Side-chain replacements in a nanobody against a DUF2249 protein

The target is a DUF2249 domain-containing protein from unclassified Gammaproteobacteria, and the sequence used may be a single domain of it: MRAKEITLDACDLEPPEPYELATAALKNLQPGEYVRLLIPRQPRILYPWLAEHSFMATTRRINDELFEIFIWAGHDTDTGSEINHMLK

The starting binder is a nanobody (VHH): QVQLQESGGGLVQPGGSLRLSCAASGSDVDIKRMGWYRQAPGKQRELVAAISEDGRANYADSVKGRFTISRDNAKNTVYLQMNSLKPEDTAVYYCTARTSARAVDYWGQGTQVTVSS

In silico complex, binder last:
Amino acid sequence: MRAKEITLDACDLEPPEPYELATAALKNLQPGEYVRLLIPRQPRILYPWLAEHSFMATTRRINDELFEIFIWAGHDTDTGSEINHMLK
Amino acid sequence: QVQLQESGGGLVQPGGSLRLSCAASGSDVDIKRMGWYRQAPGKQRELVAAISEDGRANYADSVKGRFTISRDNAKNTVYLQMNSLKPEDTAVYYCTARTSARAVDYWGQGTQVTVSS
Repeated sequence: MRAKEITLDACDLEPPEPYELATAALKNLQPGEYVRLLIPRQPRILYPWLAEHSFMATTRRINDELFEIFIWAGHDTDTGSEINHMLK
Repeated sequence: QVQLQESGGGLVQPGGSLRLSCAASGSDVDIKRMGWYRQAPGKQRELVAAISEDGRANYADSVKGRFTISRDNAKNTVYLQMNSLKPEDTAVYYCTARTSARAVDYWGQGTQVTVSS
């Protein structure tokens, strides 16, 4: 996999900190990078923000207390293809 | 800047045990969360376990009951006790840390764990 992961483990944080962490990282996202966000609950306010700012996301439930959200820029189709392939 | 150094990997038979250690060093570190990820050949990197400064831990379902994460805050060191090892646990294990000063996790170089008869 050529894409570079930016890992954000926010499982110790309470809302809105995970949202603030994720959006800050995404504003600085470079071509070929993606964010893996770890959180204990699905972040309801993040998903609308992603859509508004043209980010794509895939969410995986690891267990009842742990979710992974893979986030990449919508125009970065090479990175998106790599992520979708990795998660099959 | 934070540097992470893993140790304790190696070759072990199925059913055996290993203990991984990861020491964090650098200036002005306030480490809020430390963890372990693993990546087997041809597989995606996956979370194994992570632990917060206050001792609260999260585990992947595949390792619950067999692996125990712990941390020594005075030494900025995280440990992974791996018991009842299976061939499926074969992977490179990476240490991670998140500090109060930076949102993005730091990563170690990785240590190989091989479970084979």

Residues are numbered sequentially along each chain, not by an antibody scheme. All structures are computed, and every statement about binding is a prediction from a modelled interface, not a measurement.

The site centres on a target strand, Glu5 to Asp9, and the following loop, Ala10 to Leu13. This stretch offers hydrophobic side chains at Ile6 and Leu8 and acidic ones at Asp9 and Asp12. The binder's third complementarity-determining loop, CDR3, lies along the strand, and CDR1 faces the acids. CDR2 and the framework meet an adjoining target surface that includes Leu38, Asn63 and Leu66. Each variant is made from and compared with the working design, meaning the best design so far.

1. Val104Ser changes a CDR3 residue that rests against target Ile6 and Leu8. Computed binding goes down sharply, and the starting sequence remains the working design. The variant cannot be placed reliably on the target, so there are no new contacts to read. Serine is small and polar, and it probably covers these two hydrophobic side chains poorly.

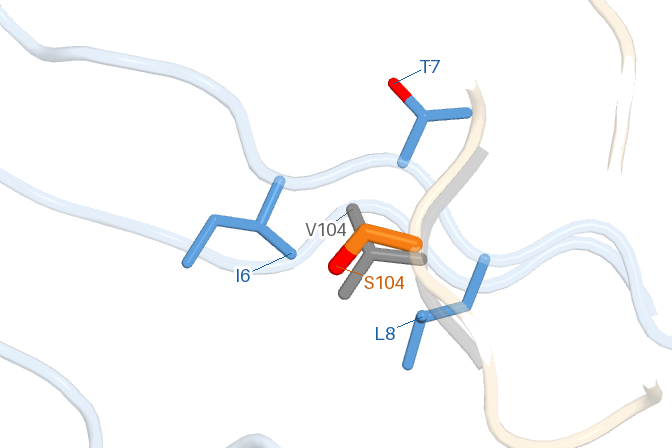
Val104Ser is overlaid on the earlier design's pose, with the old side chain in gray, the new one in orange, and target Ile6, Thr7 and Leu8 in blue. These views use one predicted model apiece and draw its polar contacts as dashes; the discussion ignores those that don't recur across predictions.

2. Arg56Tyr replaces a CDR2 arginine that only grazes target Cys11 and Asp12. The modelled interaction gets much weaker, and Arg56 stays. No dependable binding arrangement emerges. Such light contacts hardly explain so large a loss, but the ring may fit badly, or a positive charge may be useful near this acidic loop.

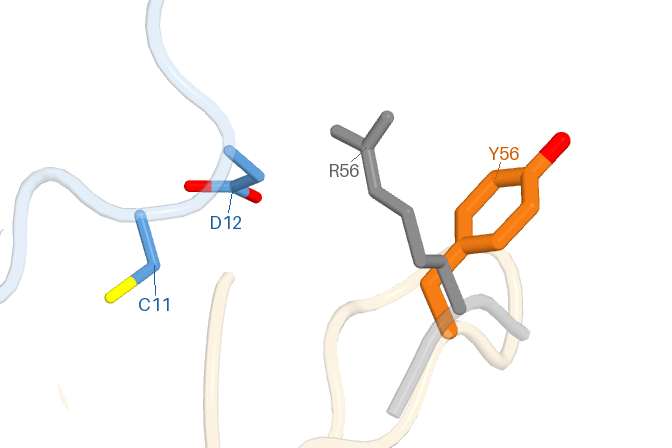
Arg56Tyr is shown beside target Cys11 and Asp12.

3. Asp105Leu alters a CDR3 residue that lies against target Thr7 and shares a backbone hydrogen bond with it. The aspartate also hydrogen-bonds to the backbone of target Asp9, close to that residue's own negative charge. The replacement is predicted to be beneficial and enters the working design. Leucine keeps the backbone bond and packs against both Thr7 and Asp9. Elsewhere, binder Asn58 gains contact with target Leu66, binder Arg98 shifts its packing from target Leu13 to Asp9, and binder Trp107 loses its hydrogen bond to Thr7. The gain plausibly comes from exchanging charge repulsion for well-fitting nonpolar contact.

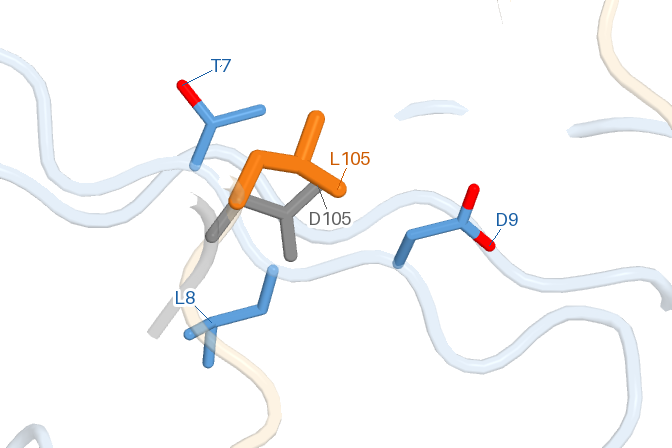
Asp105Leu appears with target Thr7, Leu8 and Asp9.

4. Arg33Val replaces the CDR1 arginine that contacts target Asp9, Cys11 and Asp12 and forms a salt bridge, a close pairing of opposite charges, with Asp9. Computed binding goes down steeply, so the replacement is dropped. The nanobody has no well-defined position on the target. Valine presumably lacks both the reach and the charge to engage the acids.

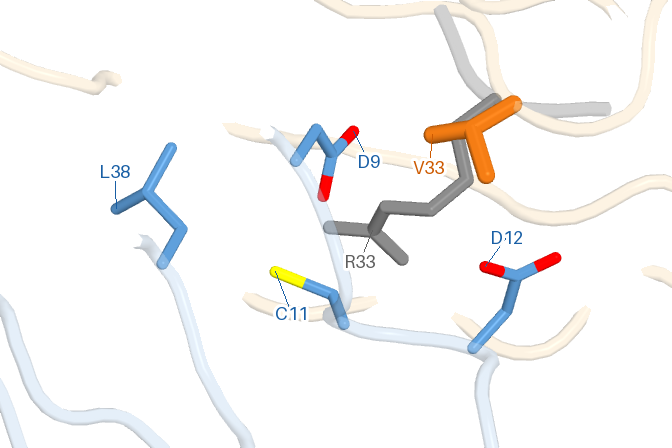
Arg33Val is drawn with target Asp9, Cys11, Asp12 and Leu38.

5. Arg33Gln puts a neutral amide in place of the same arginine, the partner of target Asp9. This is predicted to be strongly deleterious, and the working design is unchanged. The modelled complex is too uncertain to yield contacts. Glutamine is flexible and can donate hydrogen bonds, so the result suggests that polarity alone cannot stand in for a longer, charged side chain.

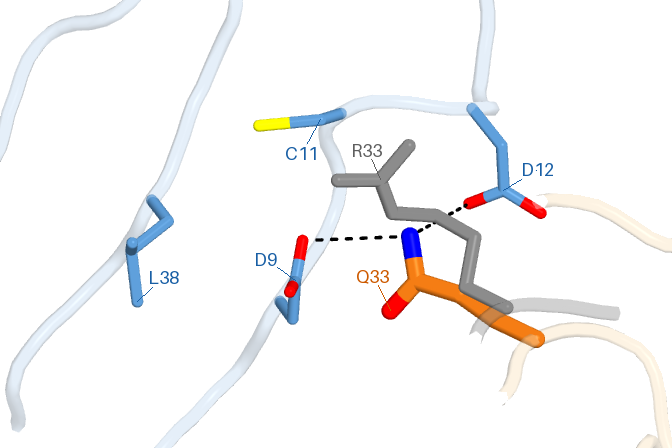
Target Asp9, Cys11, Asp12 and Leu38 are shown around Arg33Gln.

6. Arg33Phe brings an aromatic ring to where the arginine lies across target Asp9, Cys11 and Asp12. The modelled interaction gets far weaker, and arginine is retained. Again no trustworthy placement results. Phenylalanine supplies bulk, but it would probably screen the carboxylates from water while offering them no charged partner in return.

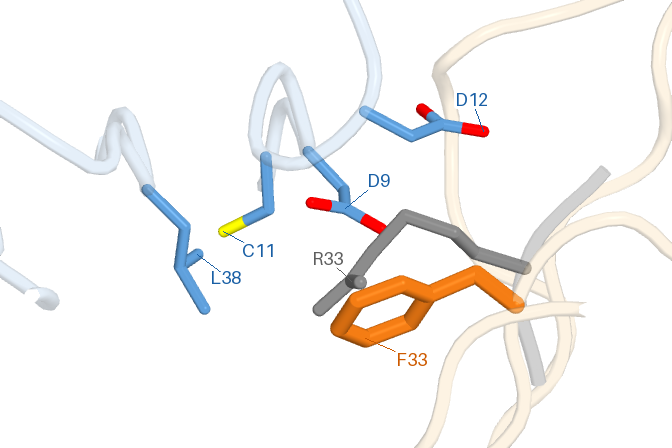
Arg33Phe is seen near target Asp9, Cys11, Asp12 and Leu38.

7. Leu105Gly removes the CDR3 side chain that covers target Thr7 and Asp9, at a residue whose backbone pairs with Thr7. Computed binding goes down, and Leu105 stays. Glycine only brushes Thr7, the backbone hydrogen bond disappears, and binder Arg98 no longer packs against Asp9. Glycine is chemically able to make that backbone bond, so its loss suggests that the leucine helps hold this segment in position.

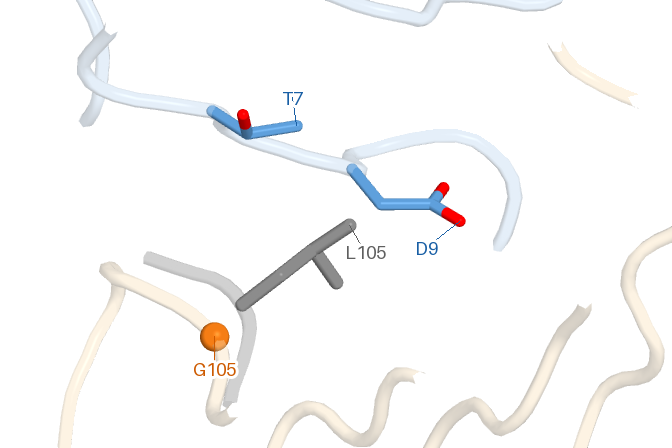
Leu105Gly is shown with target Thr7 and Asp9.

8. Ser52His enlarges a CDR2 residue that makes only glancing contact with target Asp12. The replacement is predicted to be neutral and is not carried forward. Histidine does settle against Asp12, but the added contact may be offset by the cost of taking polar groups out of water. More contact need not mean a better design.

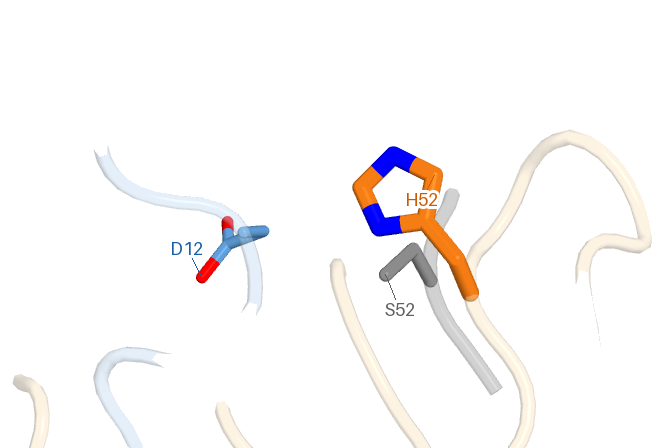
Ser52His is drawn next to target Asp12.

9. Leu105Phe exchanges the leucine on target Thr7 and Asp9 for a larger, aromatic residue. The modelled interaction gets much weaker, so leucine is kept. The ring still touches both residues, but the backbone hydrogen bond to Thr7 is gone, and binder Val104 loses its packing against target Ile6 and Leu8. The ring probably fits only by displacing CDR3 from the strand, at its neighbour's expense.

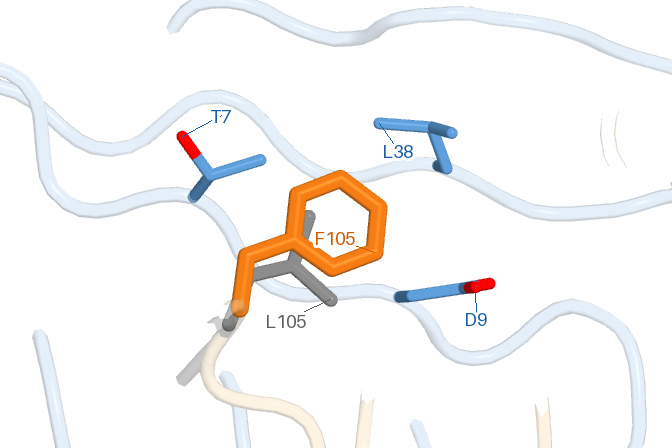
Leu105Phe appears alongside target Thr7, Asp9 and Leu38.

10. Asp54Gly removes an acidic CDR2 side chain that has no consistent contact with the target. Computed binding goes up, and Gly54 joins Leu105 in the working design. Glycine makes no lasting contact either, but other binder residues rearrange. Arg33 adds a salt bridge to target Asp12, Ser52 gains a hydrogen bond to it, and Arg98 moves its salt bridge from Asp12 to target Asp9. The effect appears indirect: losing a negative charge may ease the approach to the acidic patch, or glycine may let CDR2 take a more suitable shape.

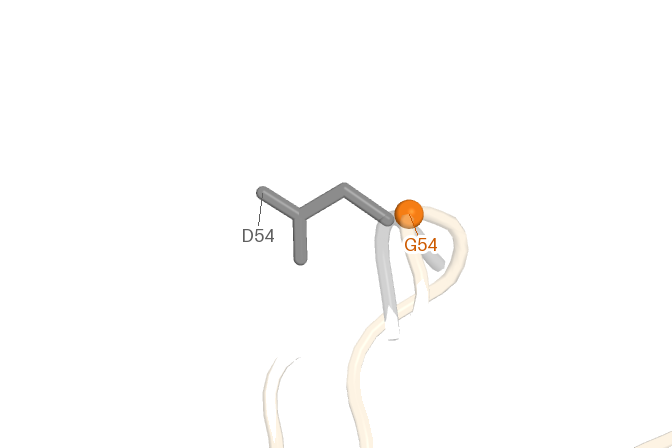
Asp54Gly is shown alone, with no target residue near enough to draw.

11. Arg98Thr shortens a CDR3 residue that forms a salt bridge with target Asp9, hydrogen-bonds to the backbones of Asp9 and Cys11, and lies against Asp9 and Leu13. It is predicted to be highly deleterious, and Arg98 remains. Threonine scarcely reaches Asp9. Binder Ser52 also loses its hydrogen bond to target Asp12, while binder Val104 and Leu105 lose packing against target Ile6 and Asp9, respectively. The arginine seems to anchor CDR3 by engaging the target's charge and backbone together.

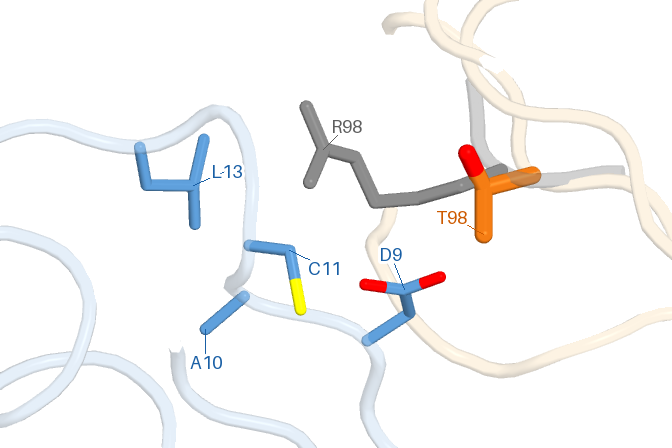
Arg98Thr is drawn with target Asp9, Ala10, Cys11 and Leu13.

12. Asn58Val places a hydrophobic side chain in CDR2 where asparagine leans on target Leu66. Computed binding goes down by a large margin, and the variant is set aside. Valine makes no persistent target contact, and the hydrogen bond from binder Ser52 to target Asp12 is lost. These changes do not readily explain the size of the drop. Valine branches close to the backbone and may fit this position badly, despite the nearby leucine.

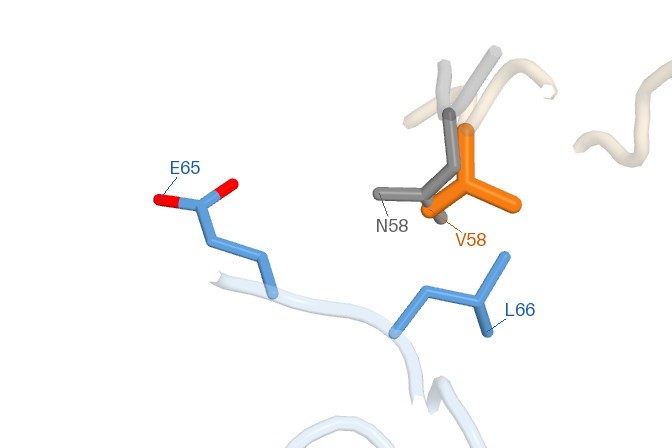
Asn58Val is seen with target Glu65 and Leu66.

13. Arg33Tyr replaces the CDR1 arginine, which now forms salt bridges with both target Asp9 and Asp12 and also touches Cys11. The modelled interaction becomes far weaker, leaving the working design as it is. The variant finds no reliable arrangement on the target. A hydroxyl on the ring apparently cannot substitute for a positive charge shared between two carboxylates.

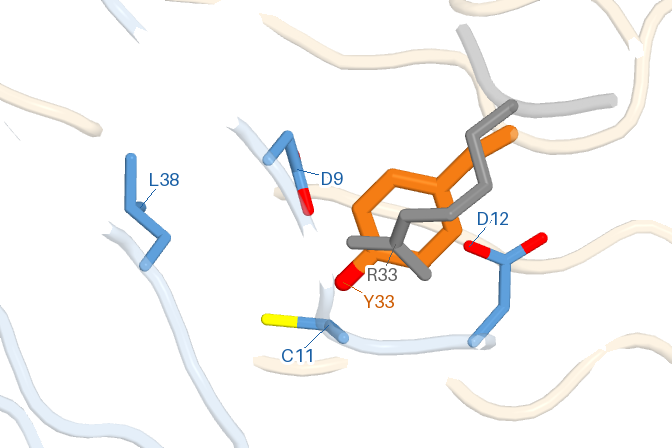
Arg33Tyr is shown among target Asp9, Cys11, Asp12 and Leu38.

14. Val104Ser is now made in the design carrying Gly54 and Leu105, where the valine still sits against target Ile6 and Leu8. Computed binding goes down, and valine stays. This time the contacts can be read, and serine only skims target Ile6, Thr7 and Leu8. Binder Tyr37 and Ser52 gain packing against target Leu38 and Asp12, respectively, and binder Arg45 gains a salt bridge to target Glu5. However, binder Tyr59 loses its backbone hydrogen bond to target Asn63, and binder Arg98 loses its packing and salt bridge with Asp9. The interface seems to shift without recovering what the hydrophobic contact provides.

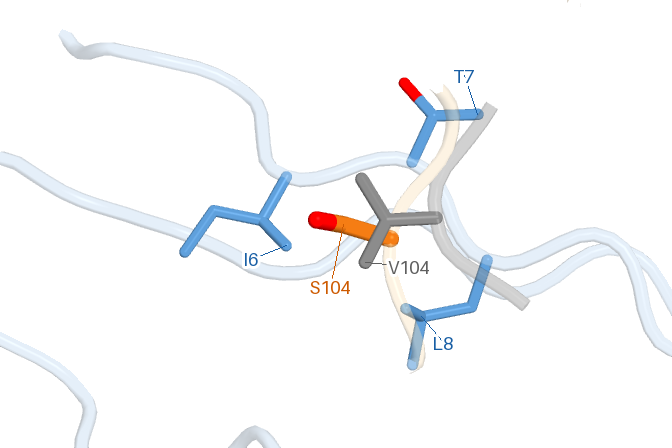
Val104Ser appears beside target Ile6, Thr7 and Leu8.

15. Arg33Ile substitutes a branched hydrocarbon for the arginine that bridges target Asp9 and Asp12. The replacement is predicted to be severely deleterious and is discarded. As with the other replacements here, the binder's placement is uncertain. Aliphatic, amide and aromatic side chains all fare alike, which points to a long reach ending in a positive charge as the feature they lack.

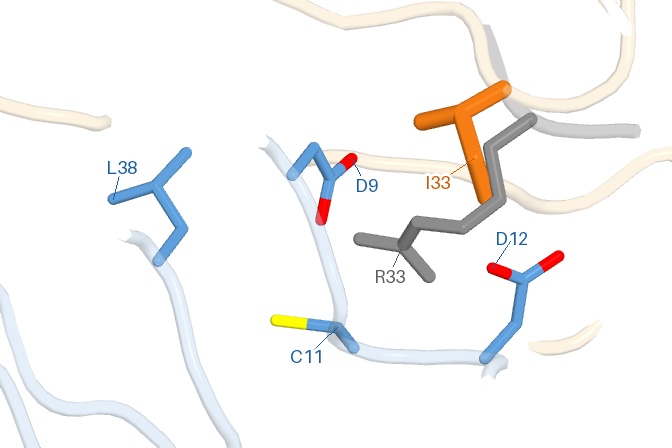
Target Asp9, Cys11, Asp12 and Leu38 are drawn around Arg33Ile.

16. Arg56Lys changes the shape, but not the charge, of a CDR2 residue that by now forms a salt bridge with target Asp12. The modelled interaction is about as strong as before, and the working design keeps arginine. Lysine holds no regular contact with the target, so that salt bridge looks dispensable. Taken with the tyrosine variant, this suggests that flexibility or positive charge matters more here than any specific pairing.

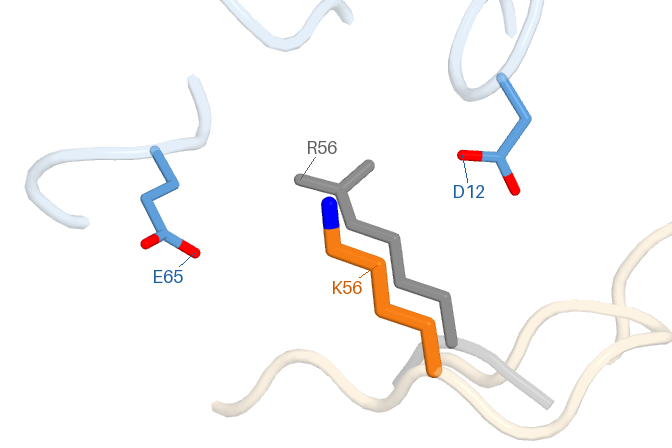
Arg56Lys is shown with target Asp12 and Glu65.

17. Asn58Ala trims the CDR2 side chain resting on target Leu66 to a methyl group. Computed binding stays about level, and the replacement is not adopted. Alanine is only just in contact with Leu66. The asparagine's packing therefore seems to contribute little, which supports the idea that valine's difficulty lies in its own shape.

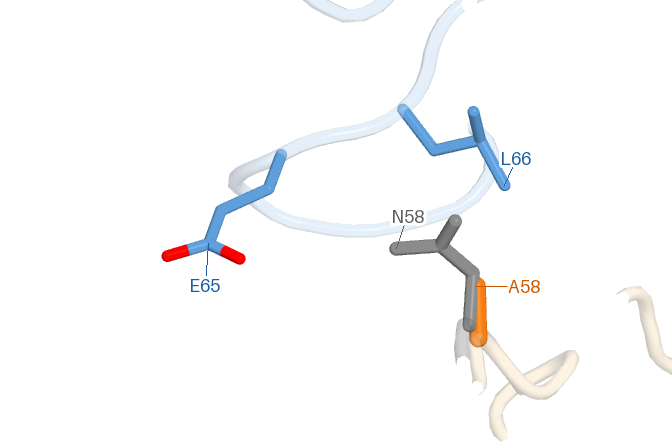
Asn58Ala is drawn near target Glu65 and Leu66.

18. Asn58Ser puts a small hydroxyl-bearing residue in place of the same asparagine against target Leu66. The modelled interaction gets stronger, and Ser58 enters the working design. Serine forms a hydrogen bond with target Asn63, although binder Ser52 loses its bond to target Asp12. Since the similarly small alanine is neutral, the hydroxyl and its new bond are the likely source of the gain.

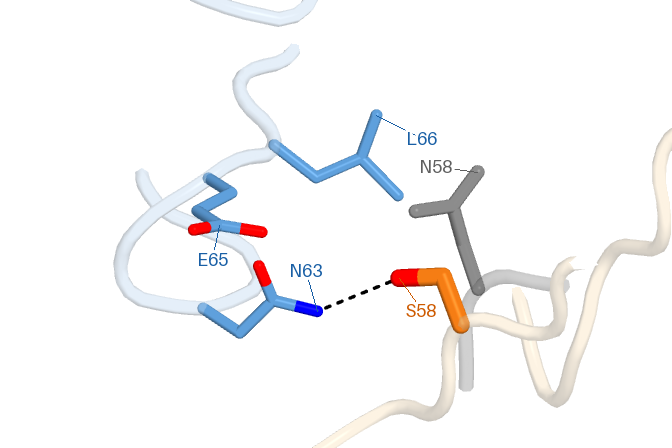
Asn58Ser appears with target Asn63, Glu65 and Leu66.

The best design overall is Asp54Gly + Asn58Ser + Asp105Leu. Its computed binding is far stronger than that of the starting nanobody, and its interface is predicted with confidence.

Final sequence: QVQLQESGGGLVQPGGSLRLSCAASGSDVDIKRMGWYRQAPGKQRELVAAISEGGRASYADSVKGRFTISRDNAKNTVYLQMNSLKPEDTAVYYCTARTSARAVLYWGQGTQVTVSS

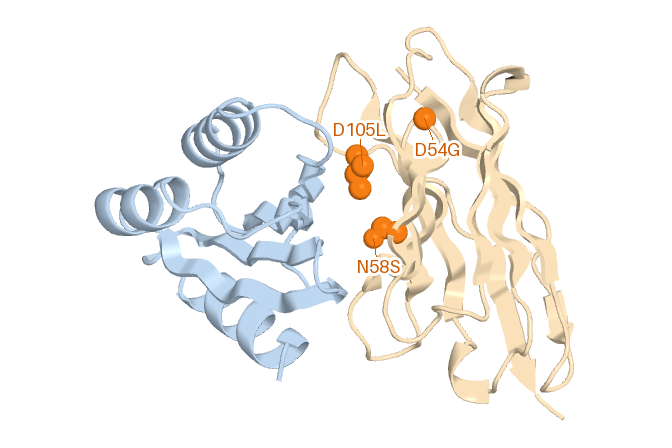
The whole final complex is shown with the target in pale blue, the binder in pale orange, and the side chains that differ from the start as orange spheres.

The predictions favor a binder that meets the target's acidic patch with long, positively charged side chains. Binder Arg33 pairs with target Asp9 and Asp12, while binder Arg98 pairs with Asp9 and hydrogen-bonds to the backbones of Asp9 and Cys11. Every uncharged replacement tried at these two positions is predicted to be strongly deleterious. Nearby acids on the binder are disfavored, with glycine preferred to aspartate at position 54 and leucine preferred at 105.

Along the target strand, the models favor medium-sized aliphatic residues: binder Val104 over target Ile6 and Leu8, and binder Leu105 over target Thr7 and Asp9 with its backbone pairing intact. In CDR2 they favor a small hydrogen-bonding residue at position 58, facing target Asn63, and they tolerate histidine at 52 and lysine at 56. Framework contacts, such as binder Leu47 against target Leu38, Ile62 and Leu66, complete the modelled interface, though no variant tests them. On these predictions, the things to avoid in the binder are losing Arg33 or Arg98, a small polar residue at 104, glycine or phenylalanine at 105, tyrosine at 56 and valine at 58.